The binder, a nanobody, covers a patch made mostly of strands on an aspartyl/asparaginyl/proline hydroxylase domain-containing protein. Every effect on binding described here, like every structure, is computed rather than measured.

Target: SAISTYGEAFSVMQPGTHVWPHTGPTNCRLRMHLGLVIPAPGCRIRCTDQTREWEEGKVLIFDDSFEHEVWQEADSYRLIFIVDVWHPELSQYQRQTLSPI

Starting nanobody, numbered sequentially: EVQLVESGGGLVQPGGSLRLSCAASGFTVSDSYMSWVRQAPGKGLEWIGRISDDGDLLYNPSLKSLVTISRDNSKNTLYLQMNSLRAEDTATYYCAKLDVTENGGEFIFTPAYWGQGTTVTVSS

Structure prediction before any mutation:
């Protein structure tokens, strides 16, 4: 692909789910979330002291080496696509349409 | 060892239909979560959908009306049916075997094995 990535995944989160504060395994990557199905309101992510809701068709990006926490308080499933990139590779994505936390 | 081989790509006119195949070996498709992903030239990966080991389907909402994922367990083969194709559907299409991780109410589906891809070109 045009972007060398370390991981692509998608995540389904059921109503009522809370992912407790945690950190990711490395400080060498950024994590991108593209909203595919986002029931609103109630699907949000906190990274350190900043909290955002996902939006369908939009990208959130955050450094998962910092403490983050997730809530799914809507009434149907939430689906996102996840791409992990090395920091140097992020410039290509950033020039397009990124919403950093 | 796990192998996935996509086939069925080619040149098709706008409005046409095409069925892609993904022949699997080294594991059983009906015991696995499987996915289709595509990549248009010069673009990032776009997830199409997945079928669970129980046959439950989940699609990218932007593509849901254009695609159908199915499988034939007797042939150990995954299929992607595409209809009403448009120029923007030109891409290399990959199938993937997914690893699934659950943490409470969150399911993470990670493509662990990929095929080589089959190229679809939609052009008049």
């Amino acid at each position: 692909s045009a972007i060398s990535t370390y991981g692509e995944a998608f995540s389904v989160m059921q109503p009522g789910t809370h992912v407790w504060p945690h950190t990711g395994p490395t400080n060498c990557r950024l994590r991108m979330h593209l909203g595919l199905v986002i029931p609103a309101p109630g699907c949000r992510i906190r990274c350190t002291d900043q909290t955002r809701e996902w939006e369908e068709g939009k990208v959130l990006i955050f450094d998962d080496s910092f403490e983050h926490e997730v809530w799914q308080e809507a009434d149907s499933y939430r689906l996102i696509f996840i791409v992990d990139v090395w920091h140097p590779e992020l410039s290509q994505y950033q020039r397009q349409t990124l919403s950093p936390i | 060892e796990v192998q996935l081989v996509e086939s069925g790509g080619g040149l098709v006119q706008p409005g046409g239909s095409l069925r892609l195949s993904c022949a699997a070996s080294g594991f059983t498709v009906s015991d696995s979560y499987m996915s289709w992903v595509r990549q248009a030239p010069g673009k990032g990966l776009e997830w199409i959908g997945r079928i669970s080991d129980d046959g439950d389907l989940l699609y990218n909402p932007s593509l849901k009306s254009l695609v159908t994922i199915s499988r034939d367990n007797s042939k150990n083969t995954l299929y992607l049916q595409m209809n009403s194709l448009r120029a923007e559907d030109t891409a290399t299409y990959y199938c993937a075997k997914l690893d699934v991780t659950e943490n409470g109410g969150e399911f993470i589906f990670t493509p662990a094995y990929w095929g080589q891809g089959t190229t679809v070109t939609v052009s008049s």

CDR3 runs alongside the target, hydrogen-bonding to the backbone of F10, V12 and Q14. The binder's W47, R50, L98 and F109 gather around target F10. Mutations always refer to the binder, and each candidate is built on the parent sequence, the best design so far.

## Candidate 1

F107Y+I108Y changes a residue that bonds to the backbone of target V12 and one that rests on target S11. Incorporating the pair is predicted to reduce affinity sharply. No reliable pose emerges, so neither tyrosine can be singled out.

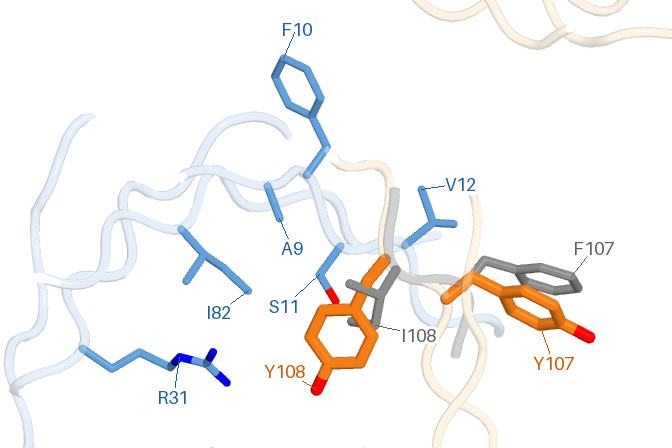
F107Y and I108Y, with old side chains gray, new ones orange, and target residues including S11 and V12 blue. The close-ups each come from a single predicted structure, whose polar contacts are dashed; only those that persist from model to model count as bonds in the text.

## Candidate 2

In Y59F+G105E, the tyrosine grazes target L79 and the glycine bonds to the backbone of target Q14. The prediction: a much worse binder. It cannot be placed with confidence, leaving the cause open.

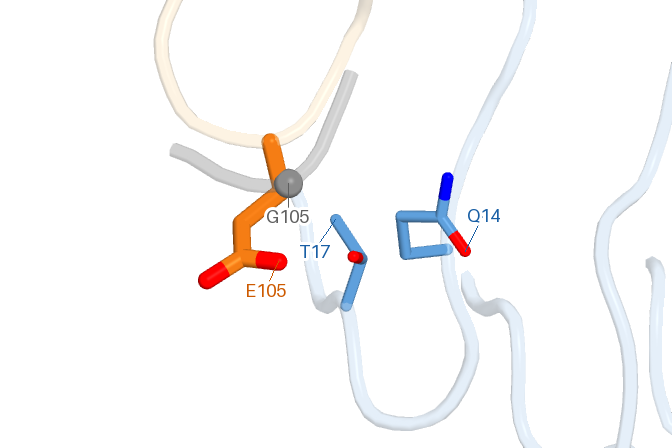
G105E beside target Q14 and T17.

## Candidate 3

R50E+G105S+E106Y+F107I alters contacts with target F10, V12 and Q14, and removes E106, which hydrogen-bonds to target S11, touches M13 and forms a salt bridge with R78. Against the target, this makes for a far worse predicted binder. The pose is uncertain, but losing the charge pair may contribute.

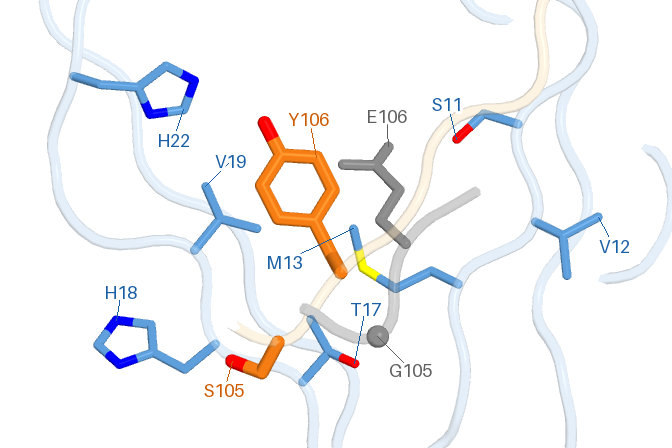
E106Y and G105S near target S11, M13 and T17.

## Candidate 4

L58F+E106F replaces that same glutamate and a leucine lying against target Y77 and L79. The modelled interface is plausibly much less stable, with no dependable pose. Phenylalanine can supply neither of the glutamate's polar interactions, a possible reason.

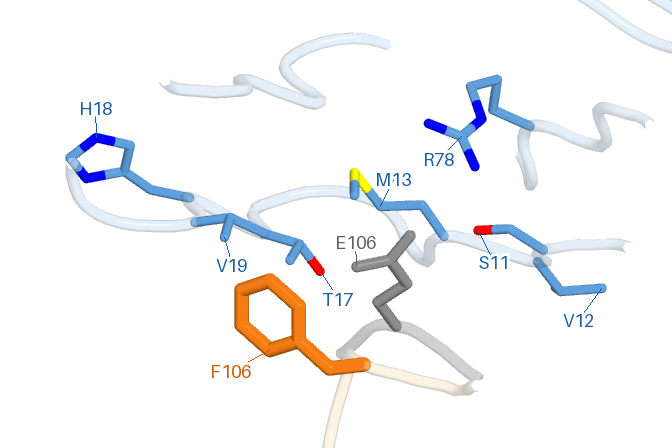
E106F laid onto the parent's pose, near target S11, M13 and R78.

## Candidate 5

D99E+F109Y+T110R+P111L reworks CDR3. D99 has no lasting contact, F109 sits on target F10 and V12, and T110 and P111 only brush target E8 and A9. Compared with the parent sequence, the set produces tighter predicted binding and is carried forward.

Y109 keeps the old contacts, while E99 and R110 gain none. L111 now packs against target E8 and F81 and bonds to the E8 backbone, and a few contacts shift elsewhere. Leucine has the backbone NH that proline lacks, so extended strand pairing is a likely explanation, though no mutation is isolated.

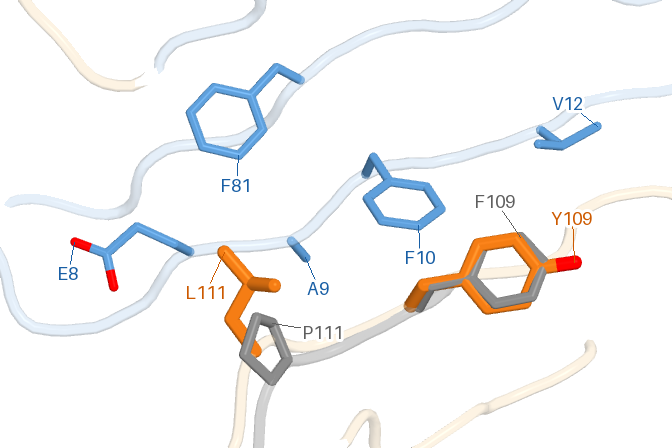
F109Y and P111L with target E8, F10, V12 and F81.

## Candidate 6

R50I+L98Y+E106L+Y109F changes three residues around target F10, plus the partner of target R78. With these in place, the binder is predicted to underperform the parent sequence badly. It finds no convincing pose, perhaps because packing and charge pairing are disturbed together.

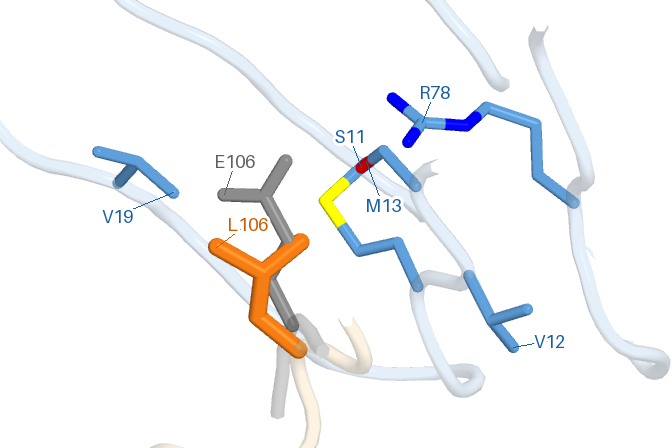
E106L near target S11, M13 and R78.

## Candidate 7

S52D+Y109F+R110T+L111P adds a charge at a noncontacting position and restores the starting residues facing target E8 through V12. Incorporating them is expected to reduce affinity greatly. The geometry is unresolved, but proline would presumably break the backbone bond to target E8.

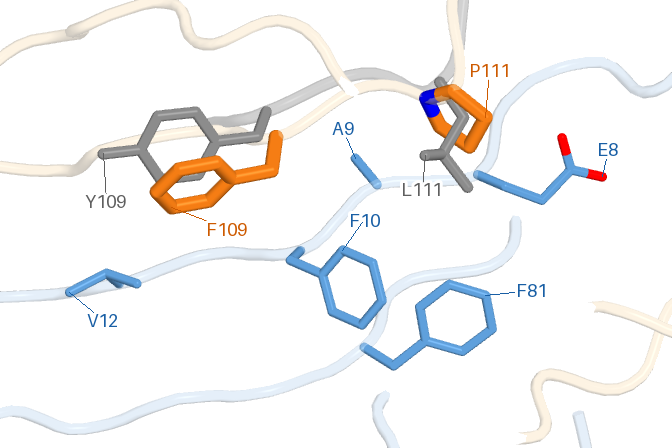
Y109F and L111P with target E8, F10 and F81.

## Candidate 8

S35F+L58I+G105Q+Y109N affects, in order, a glancing contact with target F10, packing on Y77, the Q14 backbone bond and the ring over F10 and V12. The computed result: a far worse binder, with no settled placement. Asparagine may cover that hydrophobic patch poorly.

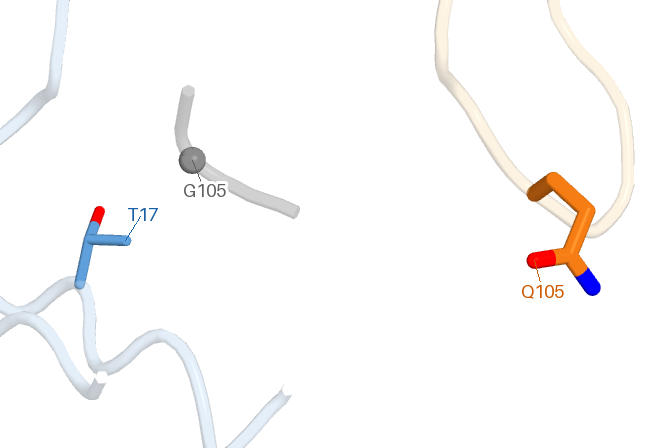
G105Q laid onto the parent's pose, near target T17.

## Candidate 9

Y109L+L111T shrinks the side chains covering target F10 and V12, and E8 and F81. Against the target, it makes for a much worse binder in the prediction. Lost nonpolar coverage is a reasonable guess, though there is no trustworthy pose to check.

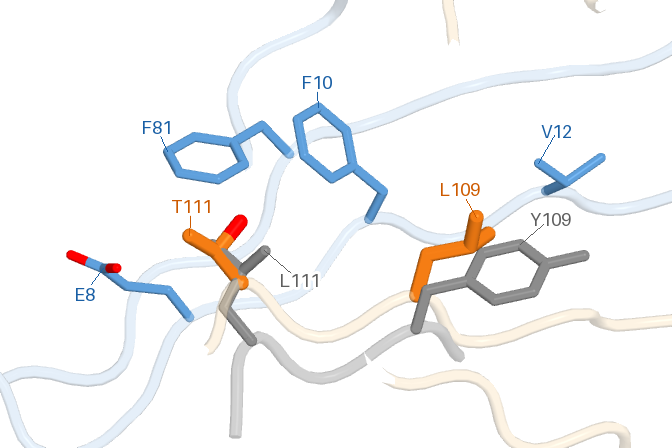
Y109L and L111T with target E8, F10, V12 and F81.

## Candidate 10

L98F+I108V+Y109E+L111I changes those two positions again, along with residues touching target F10 and S11. The computed interface is plausibly far less stable, and its arrangement is unclear. Burying a glutamate against target F10 and V12 would probably be costly.

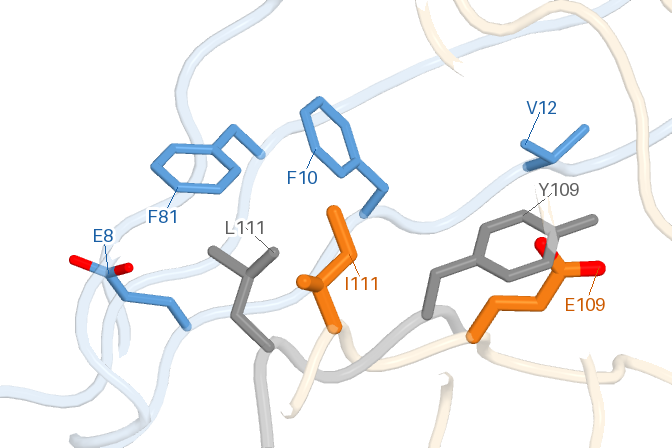
Y109E and L111I with target E8, F10, V12 and F81.

## Candidate 11

Y59L+L111D replaces a tyrosine skimming target Y77 and the leucine on target E8 and F81. Compared with the parent sequence, it produces much looser predicted binding, without a clear pose. Aspartate may be repelled by E8 and offers little to the F81 ring.

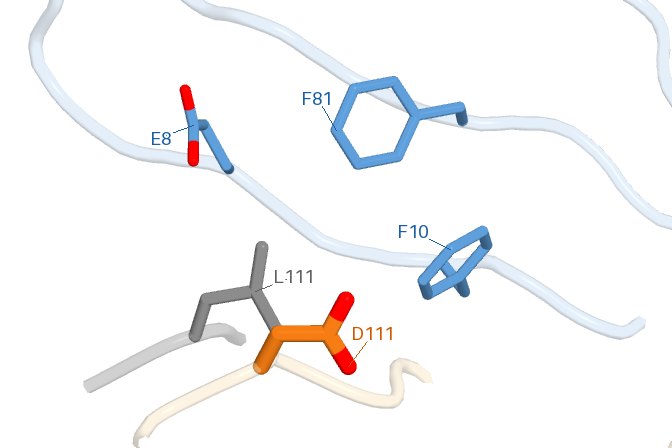
L111D with target E8, F10 and F81.

## Candidate 12

G105I+F107P changes the backbone partners of target Q14 and V12. With both in place, the modelled binder falls far short of the parent sequence and cannot be reliably positioned. Proline cannot donate a backbone hydrogen bond, so it may interrupt the pairing.

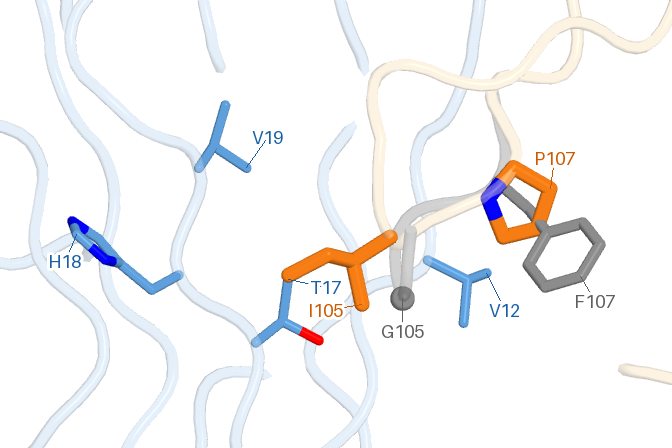
G105I and F107P laid onto the parent's pose, near target V12 and T17.

## Candidate 13

G105H+E106I+Y109F+R110H alters residues meeting target Q14, R78, F10 and, faintly, E8. Incorporating them is predicted to reduce affinity steeply. No firm pose results, and the missing salt bridge is again one suspect among several.

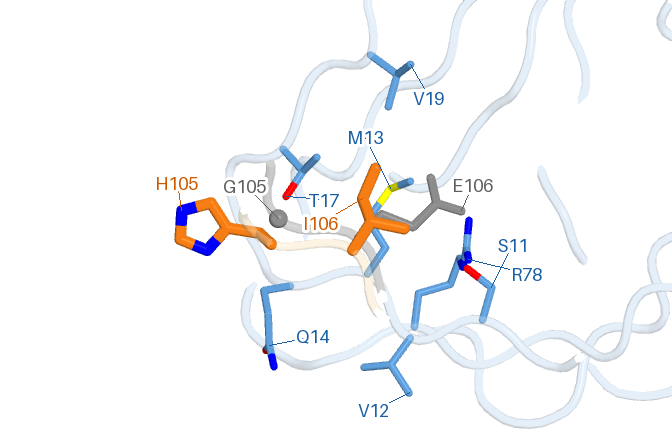
E106I and G105H near target S11, Q14 and R78.

## Candidate 14

Y59F+G105M revisits the light touch on target Y77 and the backbone bond to target Q14. The prediction: a worse binder. M105 keeps the bond and adds packing on Q14, while F59 has no steady contact, which hardly explains the loss. Glycine's flexibility may help the loop, or the tyrosine hydroxyl may matter.

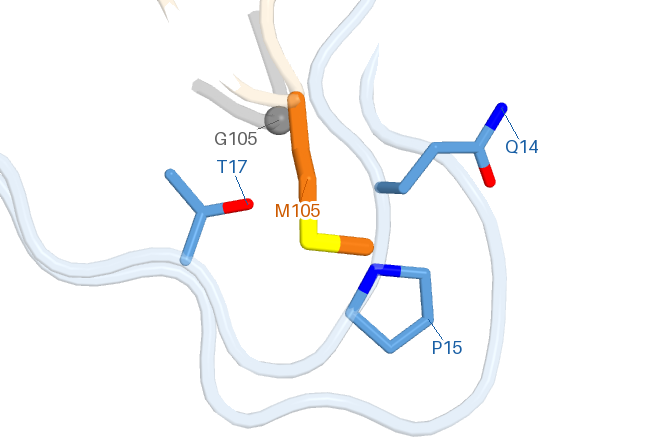
G105M beside target Q14, P15 and T17.

## Candidate 15

V29F+D54S changes CDR1 and CDR2 residues with no sustained target contact. Against the target, the pair makes for a better predicted binder, which becomes the parent sequence.

Neither new residue engages the target. Elsewhere, binder W47, P61 and L111 gain packing on target F81, L36 and A9 respectively, while I108 leaves target S11. The effect may be indirect, through loop shape, but the contacts do not establish how.

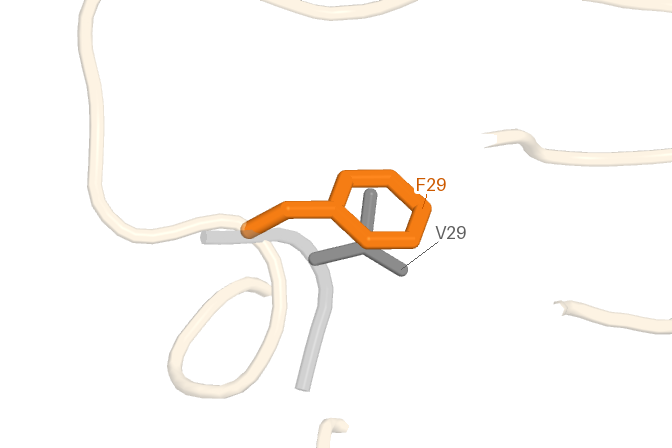
V29F, with no target residue near enough to draw.

## Candidate 16

N103G+Y109F+R110T+L111P changes a noncontacting asparagine and reverts the stretch along target E8 through V12. The modelled interface afterward is plausibly less stable. F109 and T110 keep their predecessors' contacts, but P111 loses the backbone bond to target E8 and the packing on E8, A9 and F10. The salt bridge from E106 to target R78 also disappears. This supports a role for L111 without isolating it.

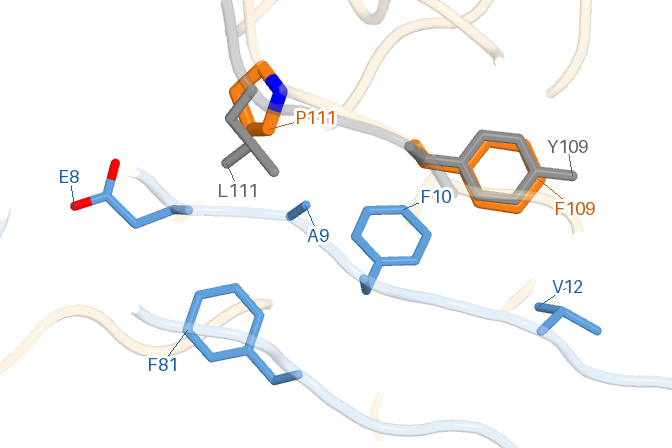
Y109F and L111P with target E8, A9, F10 and V12.

## Candidate 17

R50H+F107H replaces the arginine on target F10 and the backbone partner of target V12. Compared with the parent sequence, it produces looser predicted binding. Both histidines retain those contacts, so the reason is not evident.

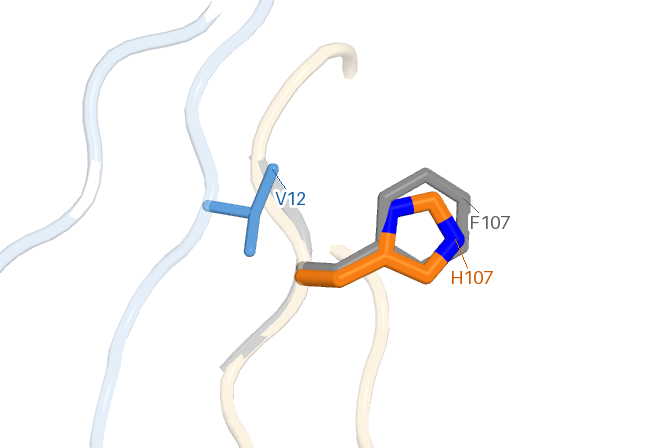
F107H beside target V12.

## Candidate 18

G105N+E106K changes the glycine at target Q14 and reverses the charge facing target R78. With this pair in place, the binder is expected to underperform the parent sequence by a wide margin. No credible pose remains, possibly because lysine turns an attraction into a repulsion.

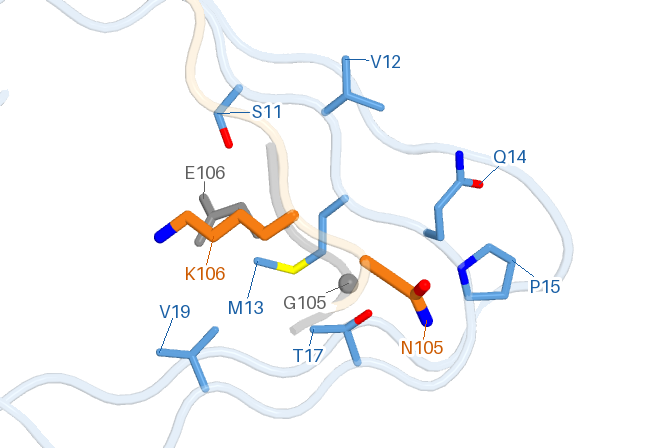
E106K and G105N near target S11, M13 and Q14.

## Candidate 19

L98Y+G105Y+F107V+Y109F alters two residues on target F10 and the backbone partners of target Q14 and V12. Incorporating them is predicted to reduce affinity heavily. The tyrosines might crowd the loop, but without a secure pose that is conjecture.

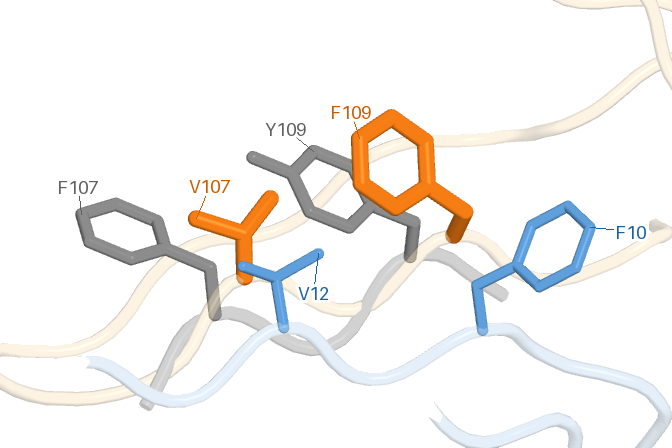
Y109F and F107V with target F10 and V12.

## The best design and what the target wants

Candidate 15 is the best overall, carrying V29F+D54S+D99E+F109Y+T110R+P111L. It is predicted to bind far better than the start, with moderate confidence in the modelled interface.

Final sequence: EVQLVESGGGLVQPGGSLRLSCAASGFTFSDSYMSWVRQAPGKGLEWIGRISDSGDLLYNPSLKSLVTISRDNSKNTLYLQMNSLRAEDTATYYCAKLEVTENGGEFIYRLAYWGQGTTVTVSS

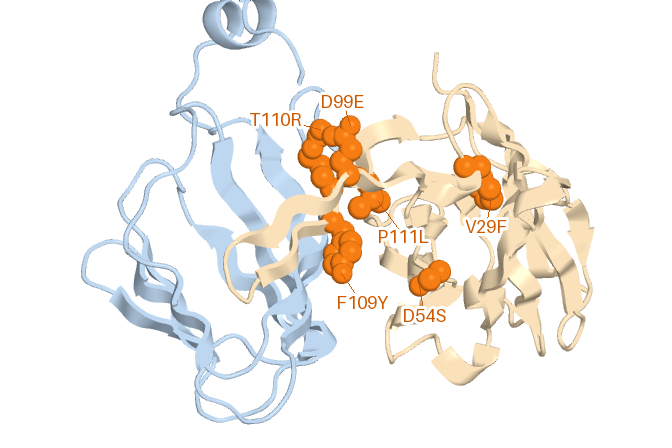
The final complex, with the target pale blue, the binder pale orange and side chains that differ from the start as orange spheres.

The predictions favor a CDR3 that lies along the target like an extra strand, with binder positions 105, 107, 109 and 111 bonding to the backbone of target Q14, V12, F10 and E8. The preferred combination has flexible glycine at 105, phenylalanine at 107, tyrosine at 109 and hydrophobic leucine at 111, with glutamate at 106 to meet target S11 and R78. Binder W47, R50 and L98 complete the packing around target F10, while L45, L58, P61 and W114 cover the neighboring surface. F29 and S54 are favored as a pair despite lying outside the interface.

Because mutations always come in groups here, the cautions are inferences. The predictions argue against proline at 107 or 111, small polar or acidic side chains at 109 or 111, added bulk at 105, and removing or reversing the negative charge at 106.